A binder for this site has to cover exposed hydrocarbon while satisfying the charges and backbone groups around it. The target, an Smr/MutS family protein from Oscillospiraceae, presents leucines among charged side chains on its helices, along with an open strand edge. The binder is an 88-residue miniprotein. All structures and binding changes here come from a computational model that judges predicted interfaces; none is measured.

Target sequence: PPTRPAQKGDTVELVKMGTQATVLEVNKDGSLQLQAGILKINAKQDEVRVVEGESIKTAKKVVARAEHKLRSLGASPEVDLRGMMTDEAIGALDLFLDNAVLGRLNEVRIIHGKGTGAVRKAVREHLKRSRYVKSFRPGRYGEGEDGVTIAELR

Starting binder: GFIIHFDRGDDRFSARVEPAESDDPDAREARFDAPKPSRLADRVRTKIDAIVDDPDSTRIEKYQMILAYAQFIVRNTPGLTAVVDVIN

Structure prediction before any mutation:
Amino acid sequence: PPTRPAQKGDTVELVKMGTQATVLEVNKDGSLQLQAGILKINAKQDEVRVVEGESIKTAKKVVARAEHKLRSLGASPEVDLRGMMTDEAIGALDLFLDNAVLGRLNEVRIIHGKGTGAVRKAVREHLKRSRYVKSFRPGRYGEGEDGVTIAELR
Amino acid sequence: GFIIHFDRGDDRFSARVEPAESDDPDAREARFDAPKPSRLADRVRTKIDAIVDDPDSTRIEKYQMILAYAQFIVRNTPGLTAVVDVIN
Repeated sequence: PPTRPAQKGDTVELVKMGTQATVLEVNKDGSLQLQAGILKINAKQDEVRVVEGESIKTAKKVVARAEHKLRSLGASPEVDLRGMMTDEAIGALDLFLDNAVLGRLNEVRIIHGKGTGAVRKAVREHLKRSRYVKSFRPGRYGEGEDGVTIAELR
Repeated sequence: GFIIHFDRGDDRFSARVEPAESDDPDAREARFDAPKPSRLADRVRTKIDAIVDDPDSTRIEKYQMILAYAQFIVRNTPGLTAVVDVIN
């Protein structure tokens, strides 16, 4: 437990998560409204510990290490959607694009195959609407041609 | 808005995605447990599961990764605001 109750303006550590937040408000029941980056977090007094000084710098390093691990997890320059139904393919594509943007990739390969063209059409329509995607084009000779779409990410 | 709920079980982590203010039909579809789950809710759950199952991260790192992922989703989903309730 903390050595003192957290107050508005304090920097606190969420005991279970290890991340830091700033106390925005203390509610009537003593619970806390916290800000961690762009997220607002509700917590109880016994879920936080007030931190000062060098502990703030150490916590920022730990957060940075976790963010690096998040960027590495699942990042791949390509995704293979062959054999999927259209709805499955778009779901997989969305997750793939999240991972690619998290991983800070600039360009990705989306393998959809030729088939009837249904998956290819759905993929390209989805890419047109994706806020992650700057532009896309068919694969060139040697890249997979009509069975592949190359997407440039923002 | 948008709320990502973090639940703690016995050494397991989970998150739910739901609207901060619940009159929006599209926001209702963002819930994992909704009868018609949204692609956003499915996507978030899949990523959270991948983080939880990662053998190369510690428990503390998993919490931090989930929080960072929540921030990423909020930043990249137009019109979404998030309140994260720390549950347990």

Every replacement is in the binder. Each mutant is made from, and compared with, the incumbent, the best design so far.

Problem. Does M65->W + R75->I hurt binding?

Solution. Yes, predicted binding falls sharply. In the incumbent, M65 on the binder's second helix lies against target A66, K69 and L70, while R75 only grazes target I38 and R131. The mutant has no reliable placement on the target. A rigid indole may not fit where flexible methionine does, but the effects of the replacements cannot be separated.

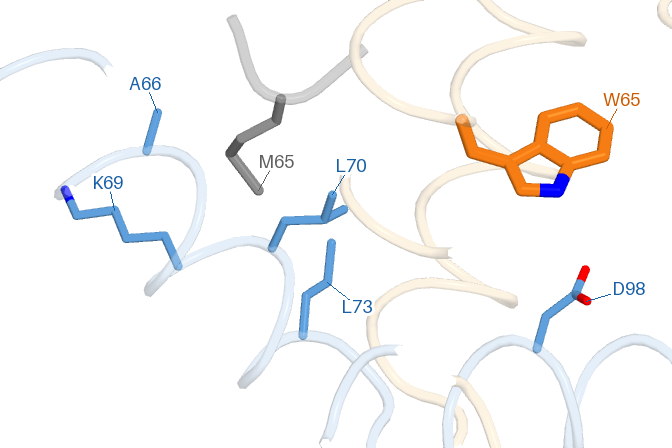
M65->W overlaid on the earlier pose near target A66, K69 and L70, with the old side chain gray, the new one orange and target residues blue. Here and below, any dashes link polar atoms that lie close in one sampled model; the discussion ignores those that don't recur across predictions.

Problem. Is binding impaired by R43->F + E61->R?

Solution. Yes, severely in the model, which finds no convincing pose. R43, on the binder's first helix, forms salt bridges with target D94 and D98; E61, on the second, does so with target R65 and K69. Phenylalanine has no charge to offer, and arginine at 61 would face like charges. Either could explain the loss.

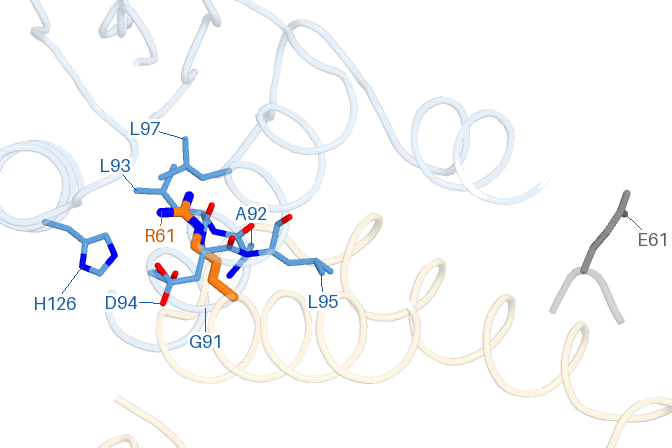
E61->R overlaid on the earlier pose, with target residues including I90, D94 and L95.

Problem. Summarise the binding consequence of R8->Q.

Solution. Predicted binding is essentially unaltered. The binder's loop residue R8 touches target K16, bringing positive charges together, whereas glutamine makes no lasting contact. Lost packing may offset relieved repulsion, or the position may matter little. The incumbent stays.

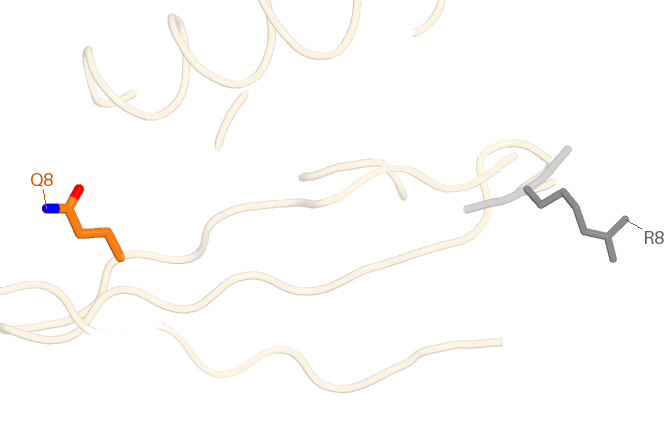
R8->Q, with the old binder overlaid on the new pose and no target residue near enough to draw.

Problem. Does I51->M + D56->N hurt binding?

Solution. Yes, the mutant is predicted to bind far worse and cannot be placed with confidence. Binder I51, on the first helix, rests on target L70 and L73, and the backbone of loop residue D56 hydrogen-bonds to target K69. Both replacements look mild, and asparagine keeps the same backbone, so the contacts do not readily explain so large a loss.

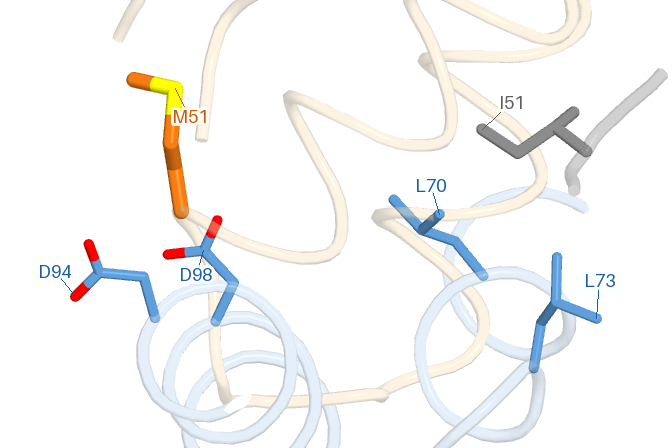
I51->M overlaid on the earlier pose near target L70 and L73.

Problem. Is binding impaired by D56->R + P78->I?

Solution. Yes, a large loss is predicted, with no dependable pose. Arginine at 56 brings positive charge to the loop that meets target K69. Isoleucine at 78 removes a proline that leans on target R131 and restricts another binder loop. Repulsion and altered loop shape are both plausible, and neither is tested alone.

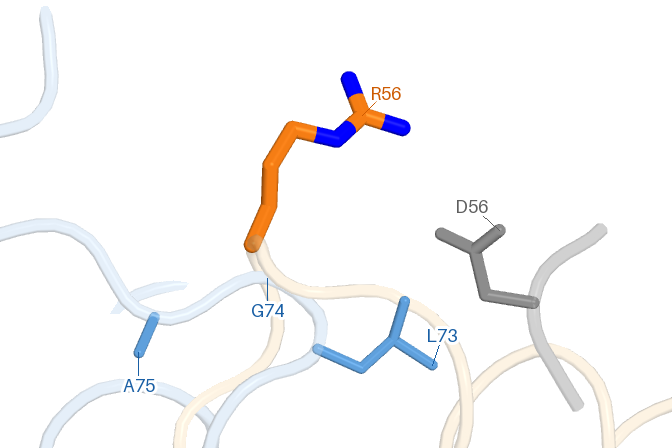
D56->R overlaid on the earlier pose near target L73, G74 and A75.

Problem. Summarise the binding consequence of E61->W.

Solution. Greatly reduced binding is predicted, and the pose becomes uncertain. This time position 61 changes alone. Tryptophan cannot reproduce the glutamate's salt bridges to target R65 and K69, which suggests that this basic patch needs an acidic partner, as the earlier mutant containing E61->R would also allow.

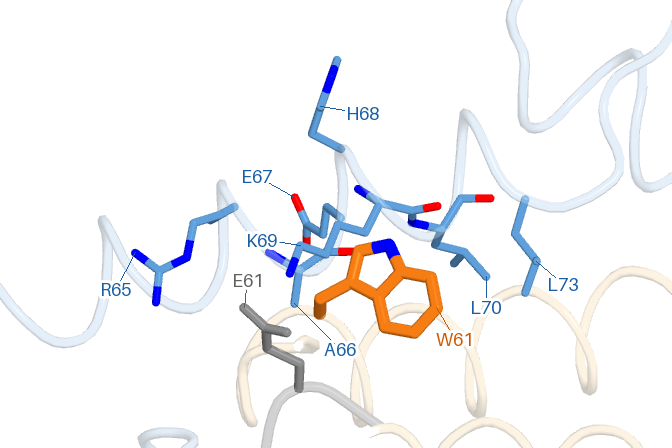
E61->W overlaid on the earlier pose near target R65, A66 and K69.

Problem. Does Q71->N hurt binding?

Solution. No, it is predicted to help. Q71, on the binder's second helix, hydrogen-bonds to the backbone of target A36 and touches I38 and L39. Asparagine keeps the A36 bond and L39 contact and also bonds to the backbone of I38. Being one methylene shorter, it seems to hold its amide at a better distance from this turn. Elsewhere, binder F2 now meets target M17, and binder R75 settles against target I38. This mutant becomes the incumbent.

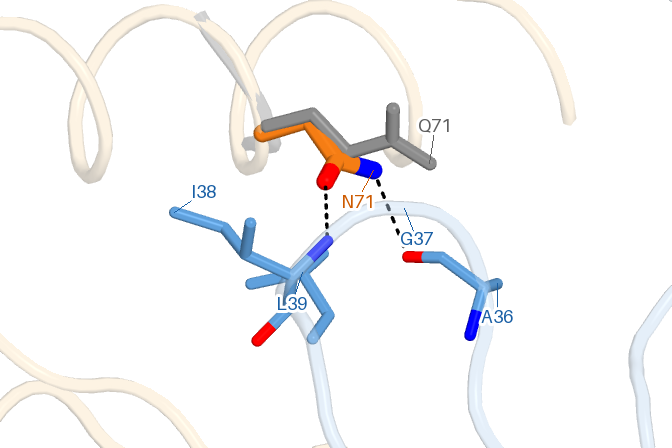
Q71->N beside target A36, G37, I38 and L39.

Problem. Is binding impaired by M65->I?

Solution. Yes, heavily, according to the model. Methionine reaches target A66, K69 and L70, but isoleucine holds no stable contact. The binder shifts, and its F2, R39 and K47 lose their packing against target M17, I90 and L95, respectively. Hydrophobicity alone appears insufficient: the site probably needs a long, unbranched side chain, which also fits the mutant containing M65->W.

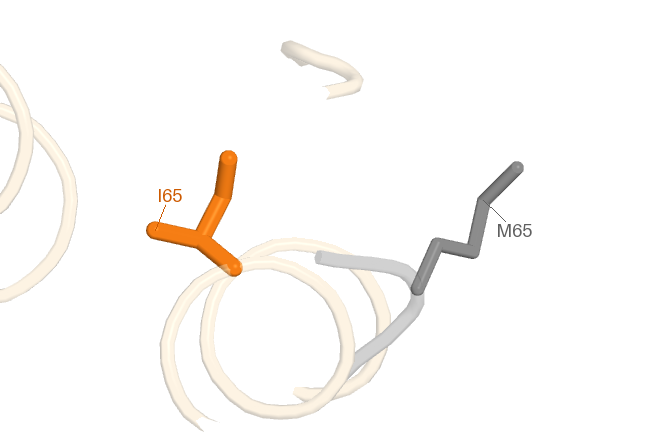
M65->I, with the old binder overlaid on the new pose and no target residue within drawing range.

Problem. Summarise the binding consequence of D85->N.

Solution. Binding is predicted to weaken. D85 lies in the binder strand that pairs with the target's strand edge, and it hydrogen-bonds to target N42. Asparagine, though similar in shape, keeps no regular contact. The charged carboxylate is probably the better acceptor for the target's amide.

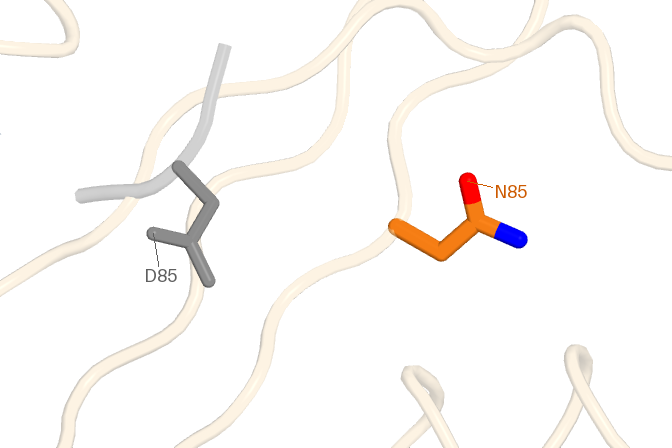
D85->N, with the old binder overlaid on the new pose and no target residue close enough to show.

Problem. Does A50->E + A68->L hurt binding?

Solution. Yes, predicted binding drops steeply and no trustworthy pose emerges. Binder A50, on the first helix, just brushes target L73; binder A68, on the second, is similarly close to target E67 and L70. Larger side chains could crowd these gaps, and glutamate would put a charge beside a leucine. This mutant cannot say which replacement matters.

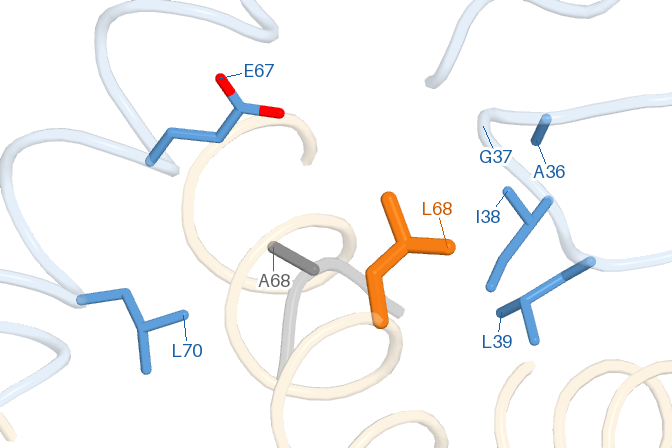
A68->L overlaid on the earlier pose near target I38, L39, E67 and L70.

Problem. Is binding impaired by R43->K + D54->S?

Solution. Yes, the prediction is much poorer, with the binder's position unresolved. Lysine keeps the charge of R43 but lacks its broad guanidinium group for engaging target D94 and D98. Serine shortens a binder loop residue that touches target L73. Charge alone may not suffice at 43, although the change at 54 could equally be responsible.

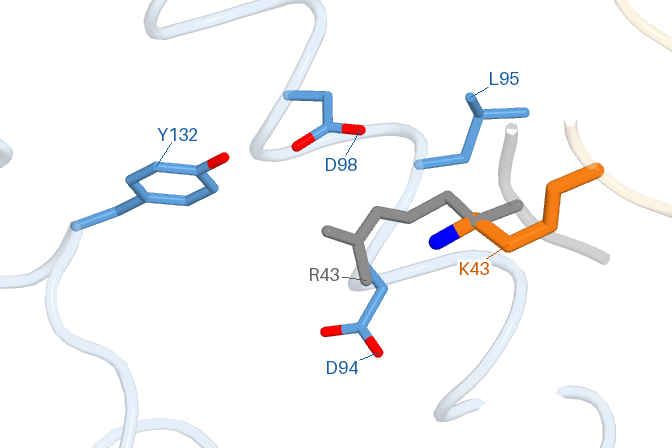
R43->K overlaid on the earlier pose near target D94, L95 and D98.

Problem. Summarise the binding consequence of F2->I + I60->E.

Solution. Enhanced binding is predicted. On the binder's first strand, isoleucine preserves the phenylalanine's contact with target M17. On the second helix, I60 only skims target K16, M17 and G18, whereas glutamate lies against M17. An acid may suit the neighbourhood of K16, though no salt bridge appears. Some contacts are lost, including the hydrogen bond from binder Y69 to target D98, so the contacts explain the gain poorly and neither replacement can claim it alone. Both join N71 in the new incumbent.

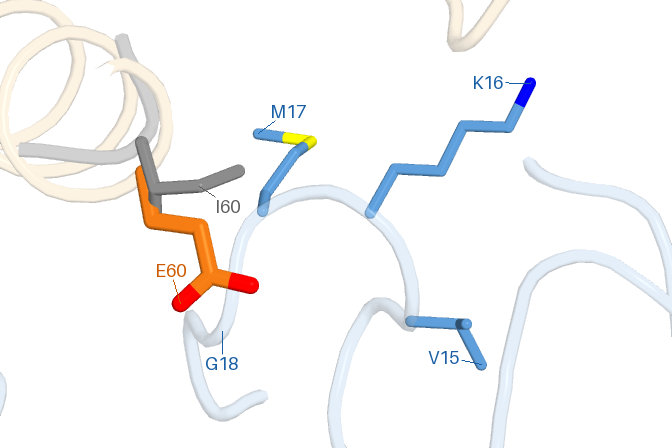
I60->E beside target V15, K16, M17 and G18.

Problem. Does I51->Y hurt binding?

Solution. Yes, it lowers predicted binding. Tyrosine still touches target L70 and L73, but its ring seems to disturb its neighbours. Binder K47 loses its hydrogen bond to the target L73 backbone, and binder E61 and Y69 lose packing on target K69 and L70, respectively. Gains elsewhere, such as a hydrogen bond from binder Q64 to target T19, apparently do not compensate.

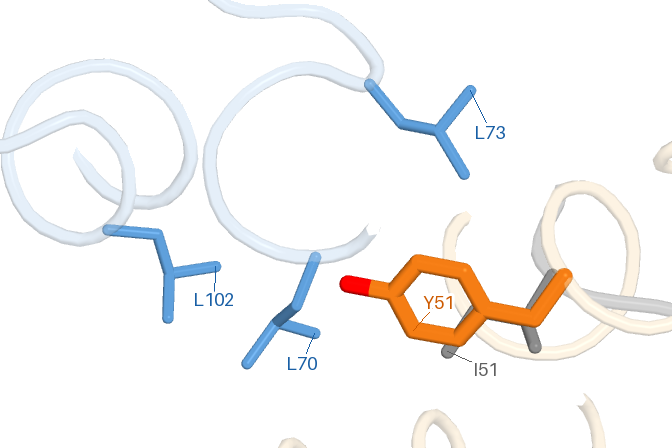
I51->Y beside target L70, L73 and L102.

Problem. Is binding impaired by E61->W, now made in the incumbent carrying I2, E60 and N71?

Solution. Yes, the predicted loss is again large. Tryptophan lies against target R65 and A66, but the salt bridges to R65 and K69 are gone, as is the hydrogen bond from the binder's D56 backbone to K69. Aromatic packing seems a poor substitute for charge pairing here.

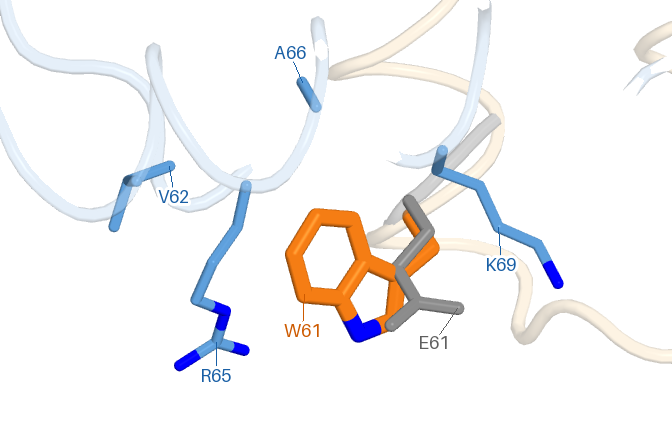
E61->W beside target V62, R65, A66 and K69.

Problem. Summarise the binding consequence of A68->L.

Solution. Predicted binding is about the same, so the incumbent stays. Leucine packs against target A66 and E67, where alanine makes little contact. Binder R59 gains a hydrogen bond to the target K16 backbone, while binder Q64 loses one to the M17 backbone, perhaps an even trade. This tolerance casts suspicion on A50->E in the earlier pair, though the incumbent has since changed.

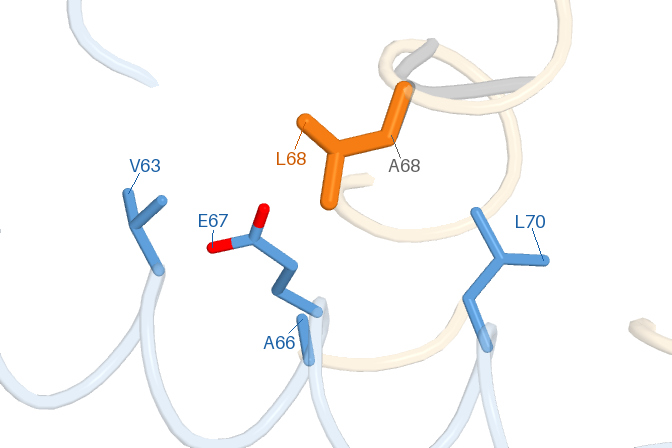
A68->L beside target V63, A66, E67 and L70.

The best design overall carries F2->I + I60->E + Q71->N. It has a confidently modelled interface and is predicted to bind far better than the starting binder.

Final binder: GIIIHFDRGDDRFSARVEPAESDDPDAREARFDAPKPSRLADRVRTKIDAIVDDPDSTREEKYQMILAYANFIVRNTPGLTAVVDVIN

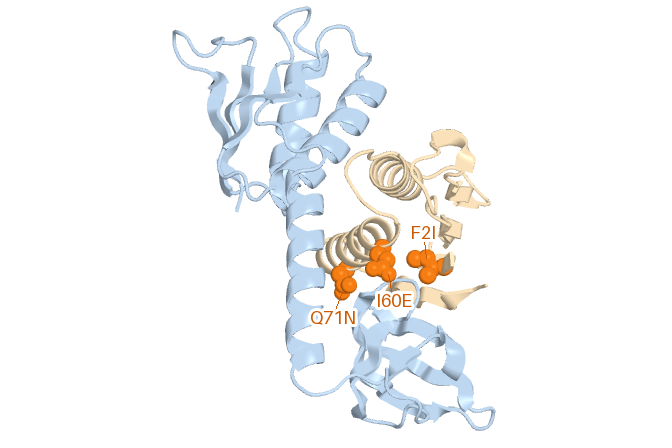
The final complex, with the target pale blue, the binder pale orange and side chains that differ from the start as orange spheres.

For this target, the predictions favor a binder whose second helix carries flexible methionine at 65 against target A66, K69 and L70, glutamate at 61 facing target R65 and K69, and a short amide at 71 for the backbone of target A36 and I38. They favor compact, aliphatic isoleucine at binder position 51 over target L70 and L73, and aspartate at 85 for target N42, between the strand-pairing binder residues V84 and V86. Binder I2 and E60 are favored as a pair around target M17. Binder R43, opposite target D94 and D98, is worth keeping, though it is never changed alone; binder L67 and F72 supply further packing but are untested.

The predictions argue against branching at binder position 65, aromatic bulk at 51 or 61, and loss of the charge at 85. More tentatively, they discourage changing the loop around binder D54 and D56 or putting an acid at 50. Positions 8 and 68 tolerate glutamine and leucine, respectively, with no predicted gain.